The target is a SnoaL-like domain-containing protein from Elstera, or possibly one domain of it.

Target sequence: MTSVPPIDPFQRYLENLTAETVPHLAELVAGDVRFIDPFHDVSGIAATERVFAAIFVSLKNVRFTVIDKAWSGNAWYLRWRFEAERPQGGQILAFDGMSELYFDADNRVRLYRDHWDAATGFYEKLPVLGWVLRLLRRKIASAA

Starting antibody Fv, numbered sequentially along each chain: VH: QVQLVESGPGRVKPSQTLSLTCTVSGDSISSSFSSWNWIRQPAGKELEWIGRIFSSGTTYYNPSLKSRVTISVDRSKNEFSLTLNSVTAADTAVYFCGRFNLTEGLQYWGQGTLVTVSS VL: AIQMTQSPSTLSASVGDRVTITCRASQDIRSNLAWYQQKPGKAPKLLIYDATSLESGVPTRFSGSGSGTEFTLTISSLQPDDFASYYCQQNGRPLTFGRGTKVEIK

In silico complex, binder last:
Amino acid sequence: MTSVPPIDPFQRYLENLTAETVPHLAELVAGDVRFIDPFHDVSGIAATERVFAAIFVSLKNVRFTVIDKAWSGNAWYLRWRFEAERPQGGQILAFDGMSELYFDADNRVRLYRDHWDAATGFYEKLPVLGWVLRLLRRKIASAA
Amino acid sequence: QVQLVESGPGRVKPSQTLSLTCTVSGDSISSSFSSWNWIRQPAGKELEWIGRIFSSGTTYYNPSLKSRVTISVDRSKNEFSLTLNSVTAADTAVYFCGRFNLTEGLQYWGQGTLVTVSS
Amino acid sequence: AIQMTQSPSTLSASVGDRVTITCRASQDIRSNLAWYQQKPGKAPKLLIYDATSLESGVPTRFSGSGSGTEFTLTISSLQPDDFASYYCQQNGRPLTFGRGTKVEIK
């Protein structure tokens, strides 16, 4: 344990993320990266990119904003706010989450765990969130 | 400090395969946060991105060229290469290699090598 | 693919002039834009990344502004070394470049 892995490239990736820049994930992660969130446990760059791309299928103006970040000695933790609009009517979806990132010796993310507030179903009835989660789950289950 | 140098034949006959190599010094091709790119520029024309390879071996290609292009990496030589099949006169251009990352774009470019496709 | 519309295609200017070059993206690219300078026979040189950030070693007379779909490169006081072509580039897949702006001596 000699140095802290640089986190700024990952933060820039999230904060500038669009459907067209999703593939730049391959600059940040190991080829055998494991991505875990409440609905997924996948391995490899291609599978992880499909999870990220699915966010943009059903939502507009998707934006991540990094609110805080911390190095624990073993992992980087990024707290972020997710915001997006539903295609119909422009209703705003917003919630916070956290990325837990473990790096290999070459400063690539090998384990990528996202923690979403599981109580988002209690937040003001966020209809787009439920729809996004169902869409992502269906797409990943059929694509694998 | 980082230098990229293209090498390969300057002339290729139509229907044959164009092959170029980019030798990287001052940086490891296995370094994180970067991708290794090929870009071309026909005389007096627009820059066209050909594709990229990551240290992992993952590749992405311009859809307009995808059927004909292959990019590969040789980590032991610190090099990456371009193969473009079935060339025509439209493939005549200066070919550049470049290192890209999201925060700094194409910060480092090779000097470029002219490849002429003619019989 | 995201199209980059760059204007003007050619610009005549004198040393000391303020020069402005624009790029419009066909869709929202956030700040995923870079500016390059290219002189004849040379590779492009990065000037501005992330739409507004000045690359190390680039003179402060260069600045970038904009986000979303409209972007501007400004040279506050043109110098003899600045007569060149300038290109914008967006970071999506595929990477695409503007058609360029040639800045010529008036």

All structures and binding effects described here are predicted by a model, and none is an experimental finding.

The first candidate makes two replacements in CDR-L1, light Asp28→Glu and light Arg30→Pro, and comes out far behind the starting design in the prediction. Light Asp28 only grazes target Thr18, but light Arg30 rests against target Asn16 and Thr18 and hydrogen-bonds to the backbone of Val62, despite the like charge of target Arg63 nearby. Proline cannot donate that bond and restricts the loop, a plausible cause, though the two changes are not separated. The candidate has no reliable modelled pose, and the starting design remains the template, the best design so far on which each candidate is built.

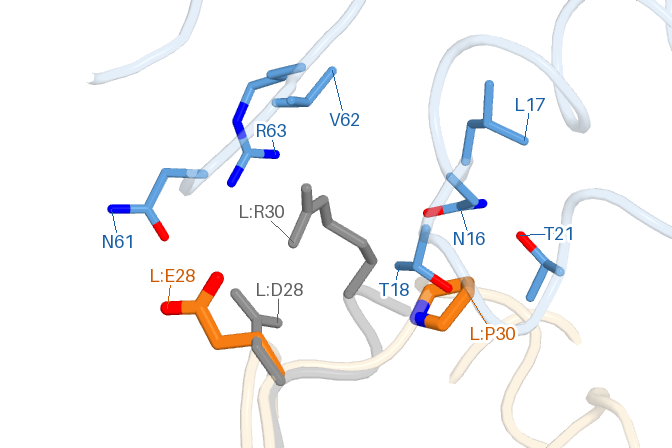
Light Arg30→Pro and Asp28→Glu are overlaid on the earlier pose near target Asn16, Thr18, Val62 and Arg63, with old side chains gray, new ones orange and target residues blue. Each close-up shows one of several predicted models, with close polar atoms joined by dashes; a bond that most other predictions lack is treated as absent in the text.

With heavy Phe33→Glu in CDR-H1 and heavy Tyr60→Pro in CDR-H2, the modelled interaction gets much weaker. In the template, heavy Phe33 lies against target Pro6, Pro9, Leu28 and Asn107, and its backbone bonds to that of Glu27. Heavy Tyr60 covers target Pro23 and hydrogen-bonds to Glu49. The candidate cannot be placed with confidence. A carboxylate may be unwelcome among nonpolar groups and beside target Glu27, while proline offers Glu49 no partner. Neither replacement is kept.

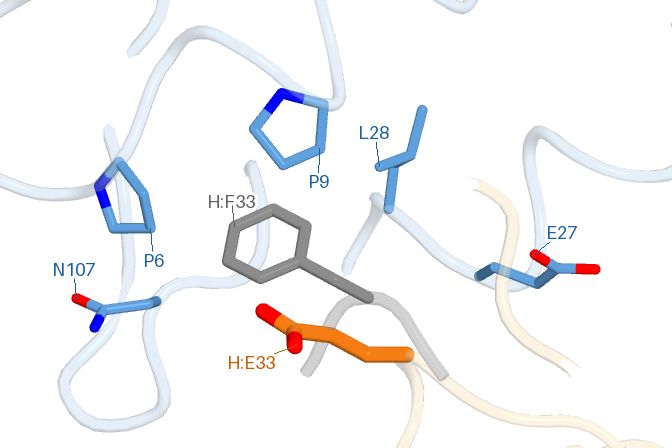
Heavy Phe33→Glu is shown with target Pro6, Pro9, Glu27, Leu28 and Asn107.

Heavy Leu102→Glu in CDR-H3, paired with light Gly92→Ala in CDR-L3, is far inferior by the score. Heavy Leu102 sits against target Tyr13 and His24, with its backbone bonded to Glu27, while light Gly92 just brushes target Glu20 and Thr21. No dependable pose emerges. Glutamate would put negative charge on an aromatic surface near another acid, and alanine adds a methyl group where there may be little room. Either could be responsible, and both are dropped.

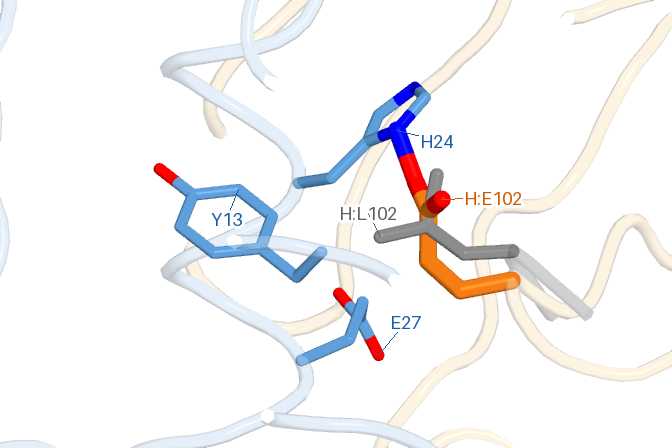
Heavy Leu102→Glu appears beside target Tyr13, His24 and Glu27.

The next candidate combines heavy Ser34→Ala in CDR-H1 with heavy Leu102→Tyr and comes out ahead in the prediction. Heavy residue 34 has only marginal contact with target Glu27 in either form. The tyrosine keeps leucine's contacts and extends to target Arg12 and Thr21, as a larger, partly polar ring can. Nearby, heavy Thr103 now meets target Pro9, and light Ser31 gains a hydrogen bond to target Asn16 as light Asp50 loses one. The broader contact may help, but the gain belongs to the pair, which enters the template.

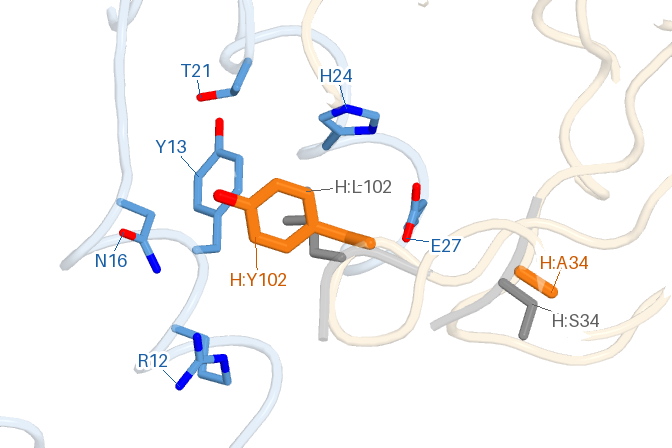
Heavy Leu102→Tyr and Ser34→Ala are shown with target Arg12, Tyr13, Thr21, His24 and Glu27.

Light Gly92→Thr, made alone, is expected to give a much weaker binder. The glycine hardly touches the target, yet its replacement leaves the model without a credible pose. Its neighbors suggest why: in the starting complex, light Asn91 and Arg93 use their backbones to bond to target His24 and Glu20. Glycine may allow a loop shape or a close approach that a side chain prevents, which would also fit the earlier alanine candidate. The glycine stays.

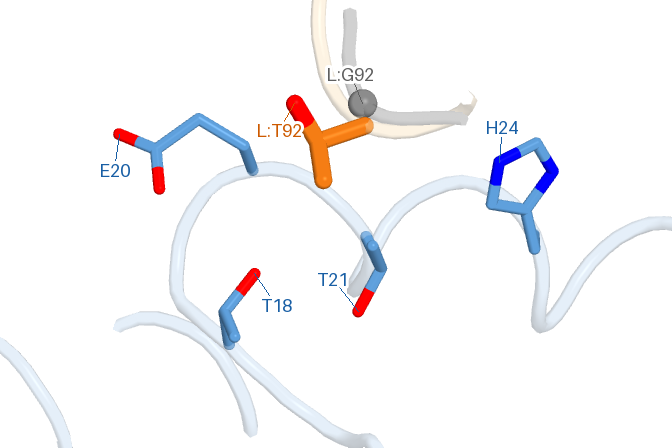
Light Gly92→Thr is superimposed on the earlier pose beside target Thr18, Glu20, Thr21 and His24.

Replacing light Arg30→Thr together with light Ser31→Ala puts the design far behind in the prediction. In the template, light Arg30 lies along target Asn16, Thr18 and Arg63 and bonds to the Val62 backbone, while light Ser31 holds target Asn16 through both backbone and side chain. Threonine is probably too short to span the arginine's site, and alanine has no hydroxyl. The candidate's placement is uncertain, and the template is unchanged.

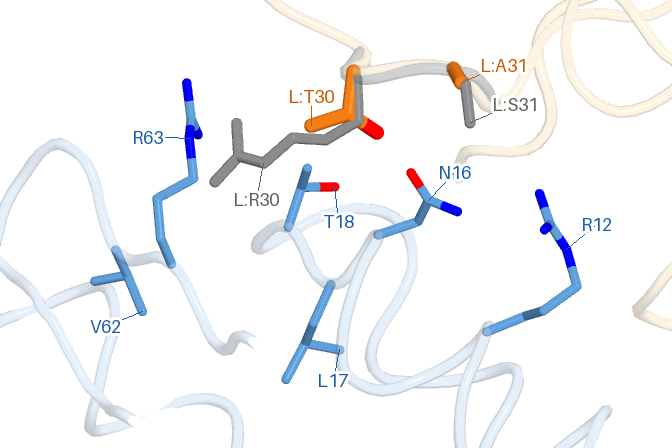
Light Arg30→Thr and Ser31→Ala are laid onto the earlier pose near target Asn16, Thr18, Val62 and Arg63.

A candidate carrying heavy Ser56→Tyr in CDR-H2 and light Arg30→Tyr is greatly inferior by the score. Heavy Ser56 only skims target Ile45, so a ring there adds bulk at the rim. At light position 30, tyrosine removes the like-charge pairing with target Arg63, but also the flexible donor that reaches the Val62 backbone. Again no trustworthy pose forms, and the pair is discarded. The pattern suggests that the arginine matters, although each of its replacements has come with a second change.

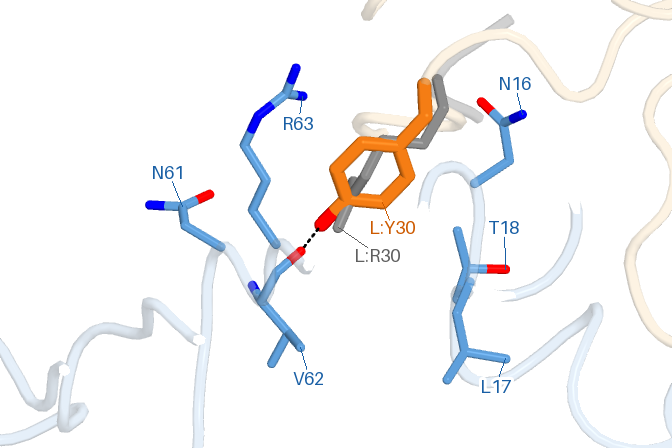
Light Arg30→Tyr is drawn with target Asn16, Thr18, Val62 and Arg63.

The modelled interaction becomes far weaker with heavy Arg52→Lys and heavy Thr58→Ser, both in CDR-H2. Heavy Arg52 hydrogen-bonds to target His24 in the template, whereas heavy Thr58 is barely in reach of target Ile45. Lysine preserves the charge but not the length or the flat array of donors, so geometry may count for more than charge here. With no confidently modelled complex, that remains an inference. Neither change is retained.

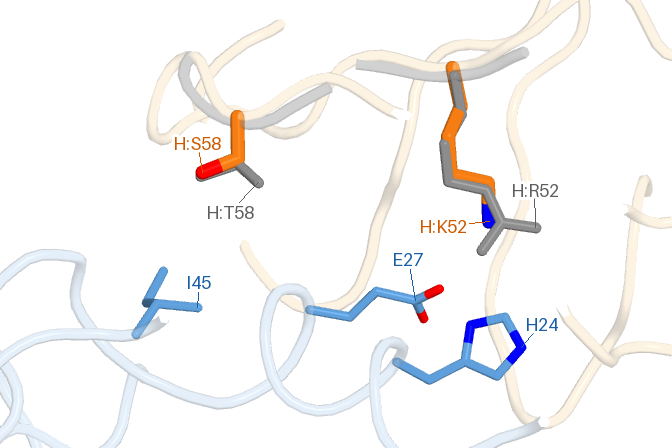
Heavy Arg52→Lys and Thr58→Ser are shown with target His24, Glu27 and Ile45.

In CDR-H3, heavy Tyr102→Leu with heavy Thr103→Tyr is expected to make a far weaker binder. The template's heavy Tyr102 spans target Arg12, Tyr13, Thr21 and His24, and heavy Thr103 fits against target Pro9 and Arg12. The model finds no convincing pose for the candidate. Since leucine was accommodated in the starting design, suspicion falls on the new ring at heavy position 103, which may crowd the target helix. The template stands.

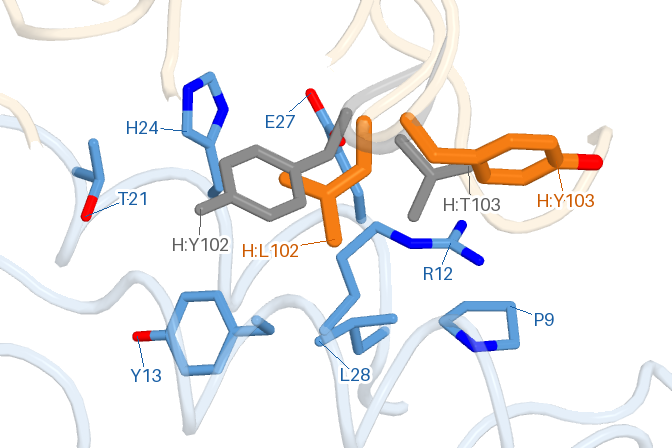
Heavy Tyr102→Leu and Thr103→Tyr appear with target Pro9, Arg12, Tyr13, Thr21 and His24.

The single replacement heavy Phe54→Tyr in CDR-H2 comes out far ahead in the prediction. The ring still lies on target Ala26 and Glu27, and the tyrosine adds a hydrogen bond to target His24, while heavy Phe100 loses its contact with target Glu27. The site appears to suit an aromatic ring with a polar tip, which keeps the packing and offers a partner to the polar groups around it. Heavy Tyr54 joins the template.

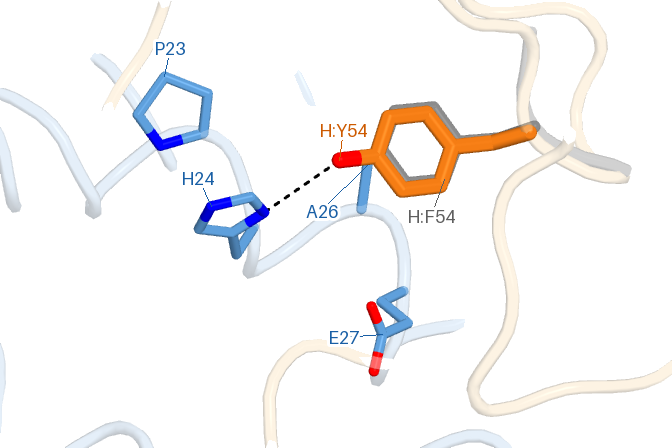
Heavy Phe54→Tyr is shown against target Pro23, His24, Ala26 and Glu27.

Heavy Tyr102→Leu, now on its own, is about level with the template by the score. Leucine gives up tyrosine's contact with target Thr21 and its hydrogen bond to the Asn16 backbone, but packs against Glu27. Both residues cover target Tyr13 and His24 and bond to Glu27 through their own backbone. That shared role seems to be what matters, so the earlier gain cannot simply be assigned to the tyrosine. It nevertheless stays in the template.

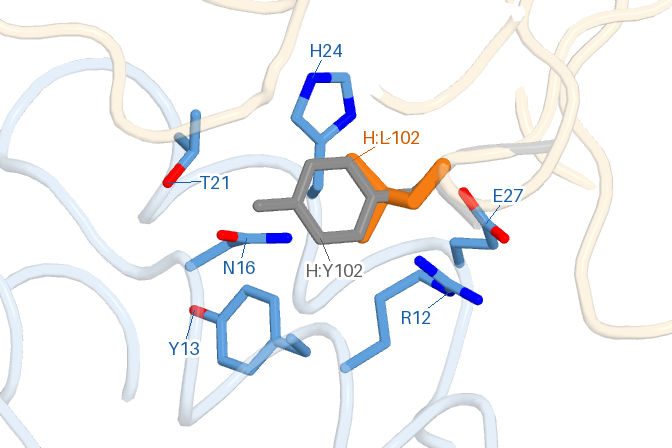
Heavy Tyr102→Leu is drawn with target Tyr13, Asn16, Thr21, His24 and Glu27.

With heavy Ser31→Gly in CDR-H1, the modelled interaction is essentially unchanged. Serine and glycine alike sit at the edge of contact with target Arg108, so the hydroxyl apparently contributes little. The template keeps its serine.

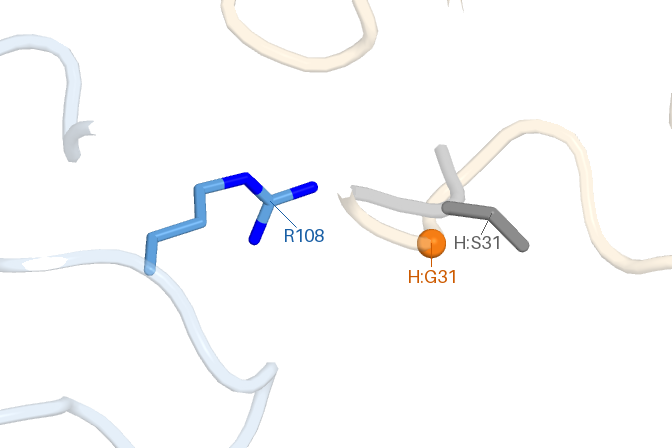
Heavy Ser31→Gly is shown beside target Arg108.

Heavy Phe33→Ser in CDR-H1, together with heavy Thr103→Ser in CDR-H3, is superior by the score. Heavy Ser33 rests only on target Glu27, abandoning the patch around Pro6, Pro9 and Leu28, and heavy Ser103 keeps target Arg12 but loses Pro9. Heavy Ser32 trades its bond to the target Asp106 backbone and its packing on Arg108 for a backbone hydrogen bond to Arg108. Heavy Tyr60 gains contact with target Ala26, and heavy Asn101 bonds to target Glu27. Smaller side chains may let the loops settle more favorably, though their separate effects are unknown. Both are carried forward, so the phenylalanine's packing proves dispensable in this setting.

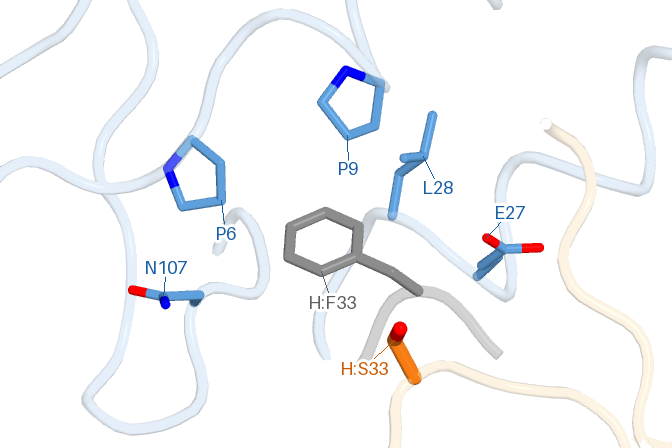
Heavy Phe33→Ser is shown with target Pro6, Pro9, Glu27, Leu28 and Asn107.

The candidate with heavy Ser32→Tyr in CDR-H1 falls far behind in the prediction. The ring packs against target Asp106 and Arg108, but the hydrogen bonds that heavy Ser30, Ser32 and Ser55 made to target Arg108 all disappear, as does the contact of heavy Tyr60 with target Ala26. The added bulk seems to displace the small polar groups that surround the arginine, and the new packing does not compensate. The serine is retained.

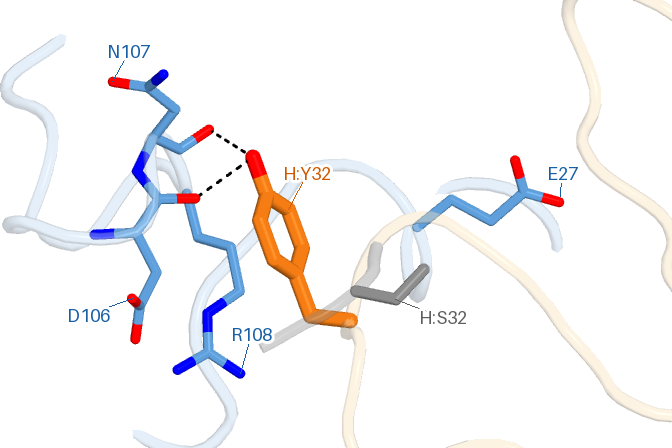
Heavy Ser32→Tyr appears with target Glu27, Asp106, Asn107 and Arg108.

Heavy Thr58→Ser in CDR-H2 plus heavy Asn101→Thr in CDR-H3 is expected to bind about as well as the template. Heavy residue 58 remains peripheral, near target Ile45, and heavy Thr101 loses the hydrogen bond that asparagine made to target Glu27. That bond therefore looks nonessential. The tolerance of heavy Ser58 here also points to heavy Arg52→Lys as the likelier cause of that earlier pair's decline. Neither replacement is adopted.

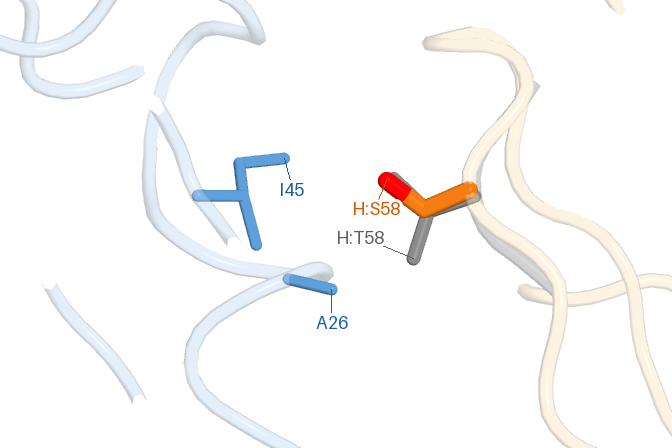
Heavy Thr58→Ser is drawn with target Ala26 and Ile45.

Combining heavy Tyr54→Phe with light Asn32→Asp in CDR-L1 makes the modelled interaction weaker. Either ring at heavy position 54 packs on target Ala26 and Glu27, and in this template the tyrosine no longer shows its bond to His24. Light Asp32 touches target Asn16 but loses asparagine's hydrogen bond to its backbone, as expected if a carbonyl there needs a donor. Heavy Tyr60 loses packing on target Ala26 and Glu49, and heavy Asn101 its bond to target Glu27. New contacts from heavy Ser103 to target Arg12, light Asp50 to target Asn16 and light Asn91 to target His24 apparently fall short of making this up. Both replacements may contribute, and neither is kept.

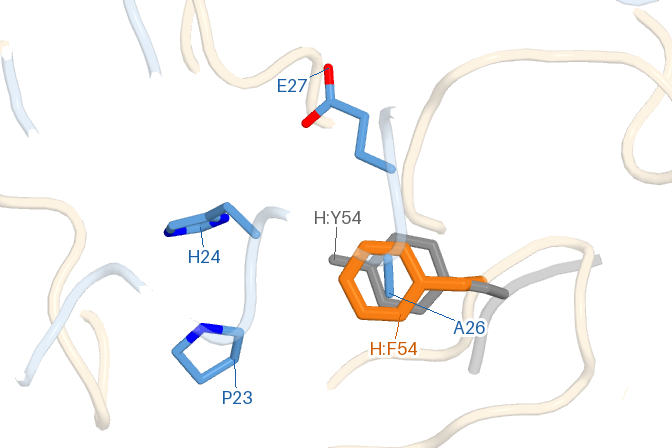
Heavy Tyr54→Phe is shown with target Pro23, His24, Ala26 and Glu27.

The best design overall carries heavy Phe33→Ser, Ser34→Ala, Phe54→Tyr, Thr103→Ser and Leu102→Tyr, with the light chain unaltered. It comes out far ahead of the start in the prediction, and its interface is modelled with confidence.

Final sequence: VH: QVQLVESGPGRVKPSQTLSLTCTVSGDSISSSSASWNWIRQPAGKELEWIGRIYSSGTTYYNPSLKSRVTISVDRSKNEFSLTLNSVTAADTAVYFCGRFNYSEGLQYWGQGTLVTVSS VL: AIQMTQSPSTLSASVGDRVTITCRASQDIRSNLAWYQQKPGKAPKLLIYDATSLESGVPTRFSGSGSGTEFTLTISSLQPDDFASYYCQQNGRPLTFGRGTKVEIK

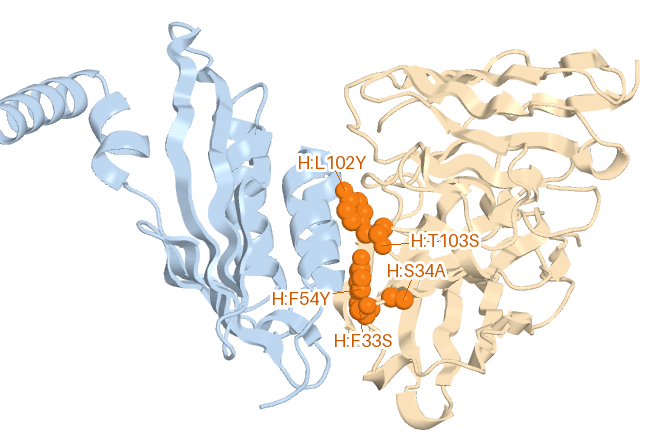
The whole final complex shows the target in pale blue, the binder in pale orange and the side chains that differ from the start as orange spheres.

The predictions favor a binder that covers the target's helical surface from Arg12 to Glu27 and holds Arg108 on one side and Val62 and Arg63 on the other. Tyrosine at heavy 54, over target Ala26 and Glu27, is the clearest single gain. Heavy 102 suits either leucine or tyrosine against target Tyr13 and His24, and heavy Tyr60 supplies packing on target Pro23 and a bond to Glu49. Small polar residues serve at heavy 30, 32 and 55 around target Arg108, and serines at heavy 33 and 103 are favored as a pair. In the light chain, the predictions support glycine at 92 and, less directly, arginine at 30 and hydrogen-bond donors at 31 and 32 facing target Asn16. They argue against bulk at heavy 32 or light 92. On the evidence of paired changes only, they also discourage a large ring at heavy 103, acids at heavy 33 and 102, proline at heavy 60 or light 30, and lysine in place of heavy Arg52.